Biochemist: The target is an Asp23/Gls24 family envelope stress response protein from Chloroflexota: MNTVNNHTAIGKPAGRVLIAPRAIASIAAAAALQTDGVAGLTDPQGPPFVLPPGEARRGVDVHVHQNDLAVDVHLIVQTGRSIADVARAAQSAVRAALSFTLDLPEPTVNIRVQGVGGR

The starting antibody Fv is: VH: EVQLVQSGAEVKKPGESLKISCKGSGYTSIDDVYAWVRQMPGKGLEWMGMILLTLSTIRYSPSFQGQVTISADKSITTAYLQWSSLKASDTAMYYCARSREGYENEFEYWGQGTLVTVSS VL: DIVMTQTPLSSPVTLGQPASISCRSSQSLLDSKGNNHLSWLQQRPGQPPRLLIYKASNRFSGVPDRFSGSGAGTDFTLKISRVEAEDVGVYYCMQSVQQQITFGGGTKVEIK

Structural biologist: All structures and binding effects here are predictions, not measurements, and may be mistaken.

Biochemist: I number each chain sequentially, marking heavy and light residues H: and L: and leaving target residues unprefixed. The first mutant has asparagine in place of H:Arg59, which contacts Phe100, and tryptophan in place of L:Gln99, which contacts Phe100 and Asp103 and hydrogen-bonds to Ser99's backbone. Is that favourable or unfavourable for predicted binding?

Structural biologist: Unfavourable, so the start remains the parent sequence. No reliable pose emerges, and neither mutation can be singled out.

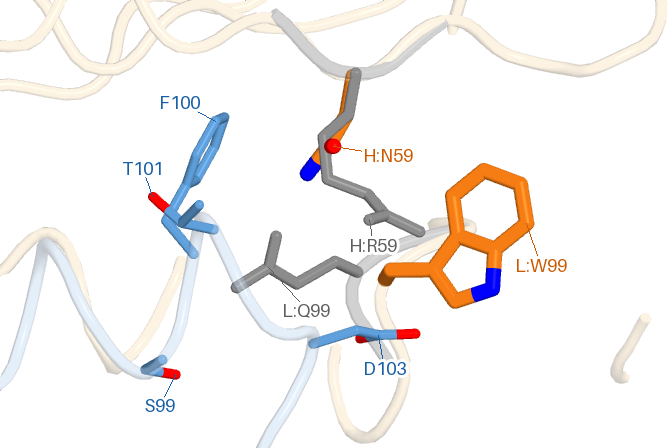
H:Asn59 and L:Trp99 (orange) are overlaid on the earlier pose with the old side chains (gray), near target Ser99, Phe100 and Asp103 (blue). Only one of the repeated predictions is pictured each time, with dashes for its possible hydrogen bonds; only those that persist from model to model count as bonds in the text.

Biochemist: With threonine in place of H:Glu104, a CDR-H3 residue without stable target contacts, would predicted binding get stronger?

Structural biologist: Yes, it would, and this becomes the parent sequence. Threonine grazes target Glu106, which H:Tyr103 now contacts too. H:Asp31 gains a hydrogen bond to Ala93's backbone, while H:Ile30 leaves Thr35 and Ala93. Removing a negative charge near Glu106 probably helps.

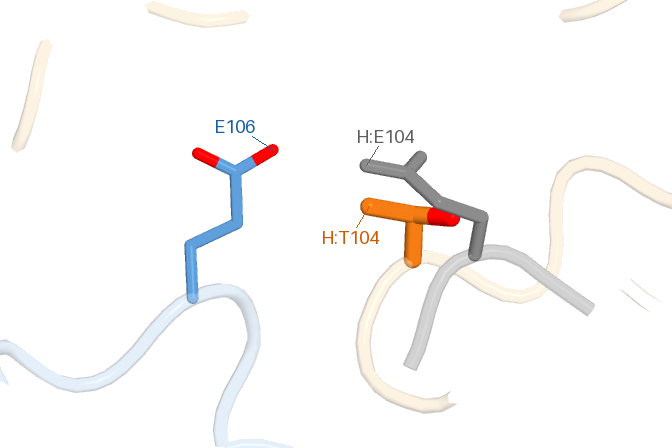
Threonine replaces H:Glu104 near target Glu106.

Biochemist: Is the mutant with leucine in place of H:Ile30, which brushes Gln34 from CDR-H1, a poorer binder?

Structural biologist: No, it is predicted to be equivalent, and isoleucine stays. Leucine finds no lasting contact, but there seems little to lose.

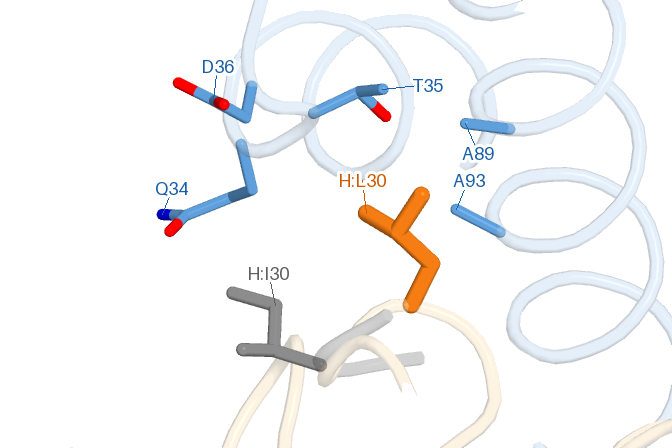
Leucine replaces H:Ile30 near target Gln34, Thr35 and Ala93.

Biochemist: In CDR-H2, H:Thr54 rests against Ala31 and Gln34. Is leucine in its place favourable or unfavourable?

Structural biologist: Neither; the prediction looks neutral, so threonine stays. Leucine keeps both contacts and adds Ala93, suggesting this helical surface accepts extra bulk without rewarding it.

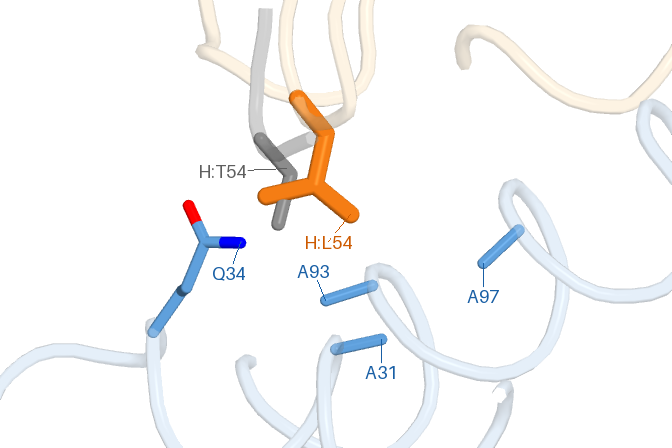
Leucine replaces H:Thr54 beside target Ala31, Gln34 and Ala93.

Biochemist: In the parent sequence, H:Arg59 lies against Phe100 and hydrogen-bonds to the backbones of Phe100 and Thr101. Would lysine in its place strengthen binding?

Structural biologist: No, modelled binding stays about the same, and arginine remains. Lysine keeps only the packing, so those hydrogen bonds appear dispensable.

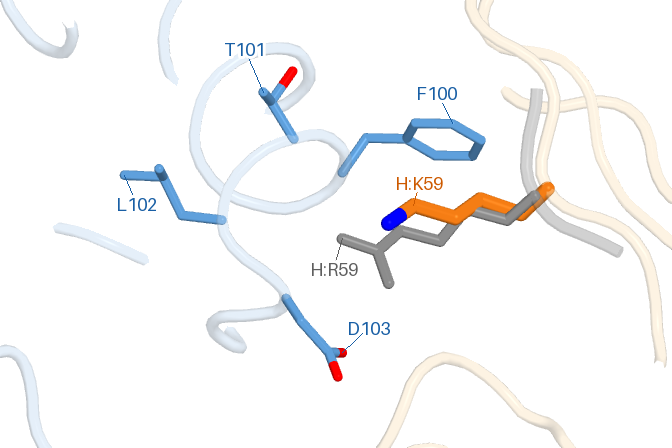
Lysine replaces H:Arg59 beside target Phe100 and Thr101.

Biochemist: Take histidine in place of H:Ile30 and tyrosine in place of L:Gln98. The old residues skim Gln34 and Asp103, respectively. Is this a poorer binder?

Structural biologist: No, an equivalent one by prediction, and neither mutation is kept. Histidine contacts Ala89 and Ser92, tyrosine still only skims Asp103, and L:Asp31 reaches Pro105. Hydrogen bonds lost from H:Asp31 and L:Gln99 may offset the gains.

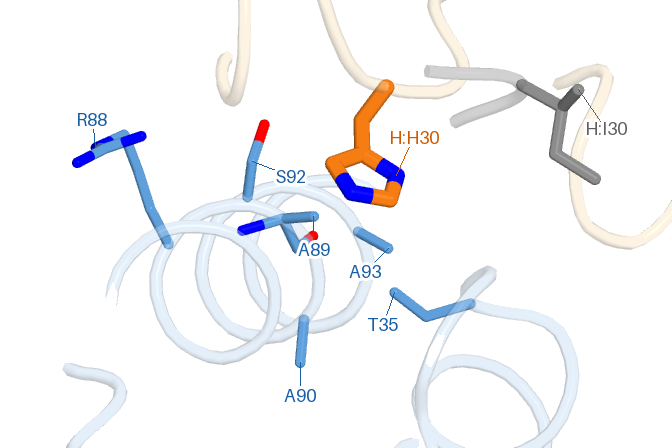
Histidine replaces H:Ile30 near target Ala89 and Ser92, with the old binder overlaid on the new pose.

Biochemist: H:Leu52 in CDR-H2 nestles against Ala96, Ala97 and Phe100, while L:Gln99 in CDR-L3 engages Ser99, Phe100 and Asp103. Is valine in place of H:Leu52, with asparagine in place of L:Gln99, favourable or unfavourable?

Structural biologist: Strongly unfavourable in the prediction, so both are dropped. The pose is uncertain. Each side chain is a carbon shorter and might fail to reach its partners.

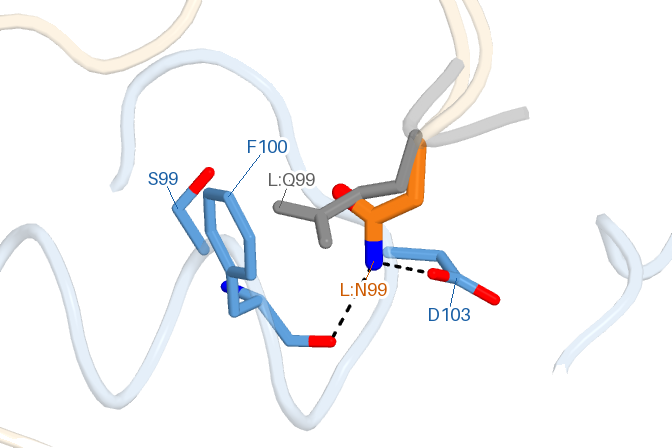
Asparagine replaces L:Gln99 near target Ser99, Phe100 and Asp103.

Biochemist: H:Asp31 hydrogen-bonds to Ser92 and Ala93's backbone. Would binding strengthen with threonine in its place, plus tryptophan in place of H:Leu52 on that same Ala96, Ala97 and Phe100 patch?

Structural biologist: No, it is expected to weaken greatly, and the parent sequence stands. There is no trustworthy pose to inspect. Tryptophan may be too bulky against the helix, though threonine could contribute.

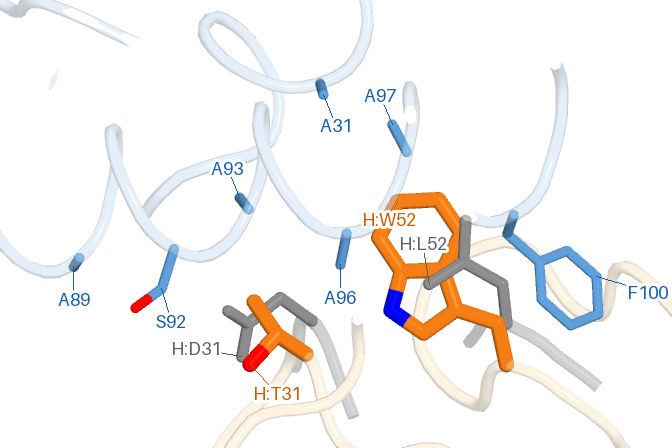
Threonine replaces H:Asp31 and tryptophan replaces H:Leu52 near target Ser92, Ala96 and Phe100.

Biochemist: Does glycine in place of H:Asp31, the partner of Ser92 and Ala93, make a poorer binder?

Structural biologist: No, a better predicted binder, and it is carried forward. Glycine only grazes Ala93 and Ala96, but H:Ile30 regains Ala93, and H:Thr104 contacts Ala96 and hydrogen-bonds to Ser99. H:Arg59 and H:Tyr103 each lose a hydrogen bond. Removing the side chain may let the loops settle against the helix without burying a charge.

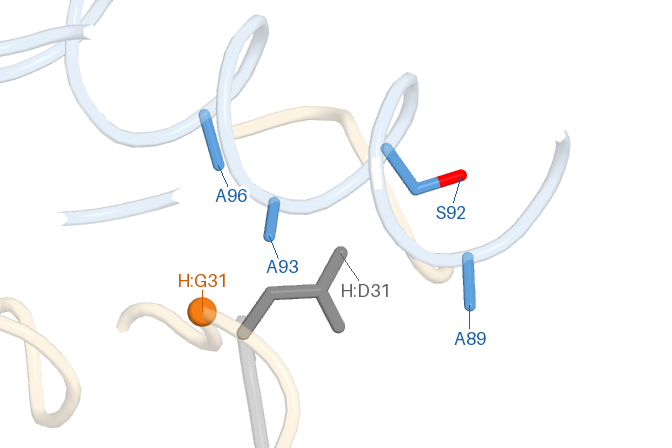
Glycine replaces H:Asp31 beside target Ser92, Ala93 and Ala96.

Biochemist: Consider tyrosine in place of H:Asp32, which has no consistent contact, and phenylalanine in place of H:Tyr103, which leans on Arg95 and Glu106. Favourable or unfavourable?

Structural biologist: Favourable, as computed, and both join the parent sequence. Tyrosine lightly touches Ala96, phenylalanine keeps both partners, and nearby contacts shift, with H:Thr54 trading Gln34 for Ala93. Shedding a charge or a hydroxyl may make burial easier, but their effects cannot be separated.

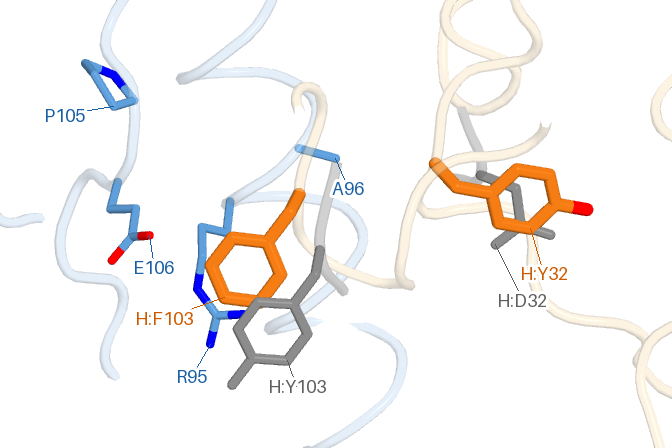
Tyrosine replaces H:Asp32 and phenylalanine replaces H:Tyr103 near target Arg95, Ala96 and Glu106.

Biochemist: Would binding strengthen with leucine in place of H:Phe103, against Arg95 and Glu106, and isoleucine in place of L:Lys55, which forms a salt bridge from CDR-L2 to Glu106?

Structural biologist: No, predicted binding weakens instead, so neither is kept. Leucine loses the ring's contacts and isoleucine merely brushes Glu106. The missing aromatic surface, the missing charge pair or both could be responsible.

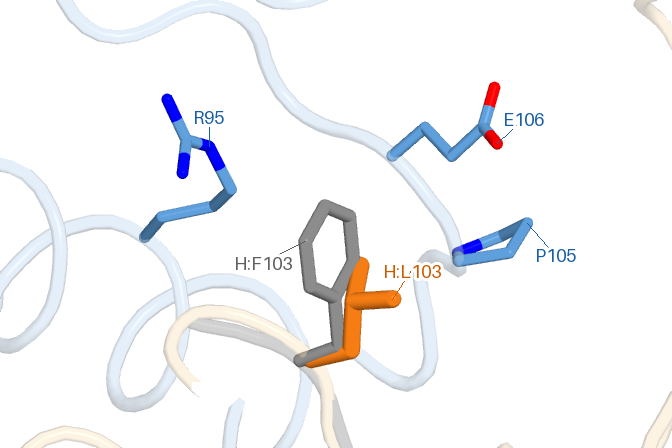
Leucine replaces H:Phe103 near target Arg95, Pro105 and Glu106.

Biochemist: Now take asparagine in place of H:Gly31, which skims Ser92, Ala93 and Ala96, and isoleucine in place of H:Leu52, on Ala96, Ala97 and Phe100. Is that a poorer binder?

Structural biologist: Yes, far poorer in the prediction, and both are discarded. Asparagine hydrogen-bonds to Ser92, but isoleucine misses Ala97, and H:Thr54 loses Ala31 and Ala93. Branching nearer the backbone may spoil the fit at H:52, or asparagine may crowd the helix.

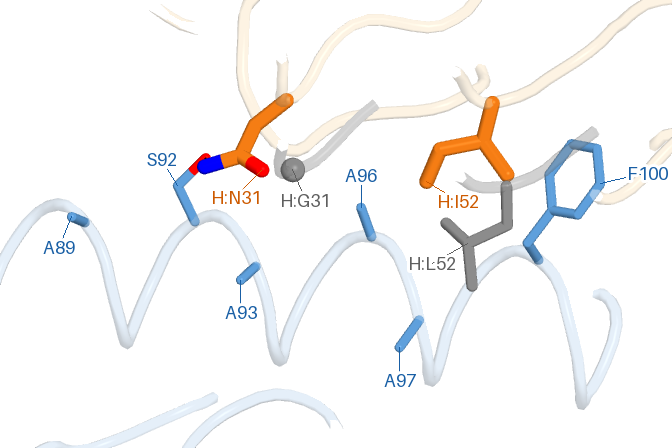
Asparagine replaces H:Gly31 and isoleucine replaces H:Leu52 near target Ser92, Ala97 and Phe100.

Biochemist: What about threonine in place of H:Leu52 on that patch, with glutamine in place of H:Thr54, which contacts Ala31 and Ala93: favourable or unfavourable?

Structural biologist: Very unfavourable for modelled binding, leaving the parent sequence unchanged. Threonine retains only Phe100. Glutamine adds a hydrogen bond to Ala31's backbone, but H:Lys74 loses its bond to Gln34 and H:Leu55 leaves Ala30. Lost hydrophobic cover over the alanines is a plausible cause.

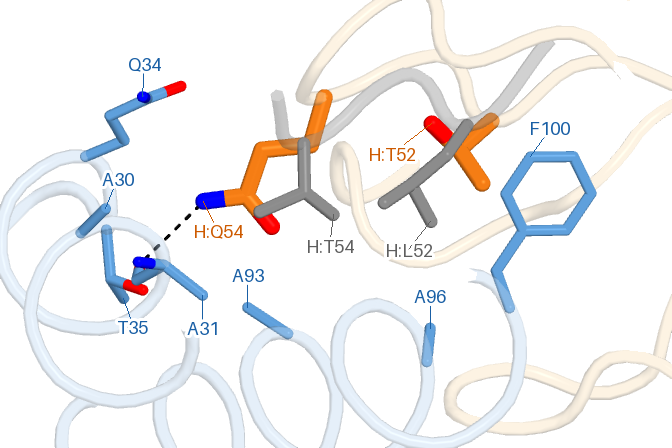
Threonine replaces H:Leu52 and glutamine replaces H:Thr54 near target Ala31, Gln34 and Phe100.

Biochemist: If the binder carried asparagine in place of H:Thr57, which contacts Phe100, and arginine in place of L:His37, which contacts Pro105 from CDR-L1, would binding get stronger?

Structural biologist: Yes, it is predicted to, and both are kept. Asparagine holds Phe100 and hydrogen-bonds to Thr101. Arginine forms a salt bridge with Glu106, and L:Lys33 gains one with Asp68 while releasing Thr108. Better charge pairing and the added hydrogen bond may both contribute.

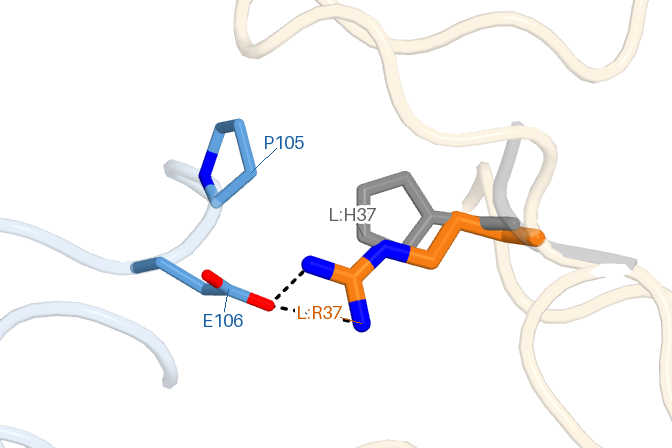
Arginine replaces L:His37 beside target Pro105 and Glu106.

Biochemist: Which design ranks highest overall?

Structural biologist: The one combining H:Gly31, H:Tyr32, H:Asn57, H:Phe103, H:Thr104 and L:Arg37. Its interface is confidently modelled, and its predicted binding is far better than the start's: VH: EVQLVQSGAEVKKPGESLKISCKGSGYTSIGYVYAWVRQMPGKGLEWMGMILLTLSNIRYSPSFQGQVTISADKSITTAYLQWSSLKASDTAMYYCARSREGFTNEFEYWGQGTLVTVSS VL: DIVMTQTPLSSPVTLGQPASISCRSSQSLLDSKGNNRLSWLQQRPGQPPRLLIYKASNRFSGVPDRFSGSGAGTDFTLKISRVEAEDVGVYYCMQSVQQQITFGGGTKVEIK

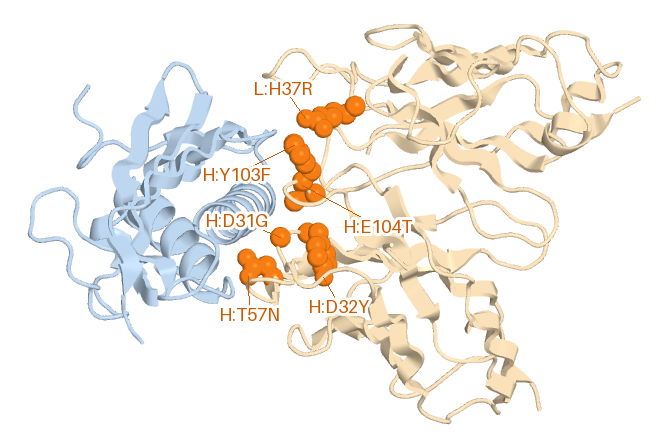
The final complex shows the target in pale blue, the binder in pale orange and the changed side chains as orange spheres.

Biochemist: So what does this target want from a binder?

Structural biologist: The predictions favour hydrophobic cover on its helices. H:Val33, H:Met50 and H:Leu52 gather around Phe100, flanked by H:Asn57, H:Arg59 and L:Gln99, which supply hydrogen bonds. Lysine also serves at H:59. H:Leu52 covers Ala96 and Ala97 too, while H:Leu55 covers Ala30. Small, uncharged residues suit H:31 and H:104.

Around target Glu106, they favour an aromatic ring at H:103 and positive side chains at L:37 and L:55, with L:Lys33 reaching Asp68, although paired mutations leave individual contributions uncertain.

They argue against acidic residues at H:31 and H:104, and against replacing H:Leu52: every mutant lacking it fares far worse, though each carries a second mutation. Extra contacts at H:30 or H:54 bring no evident predicted gain.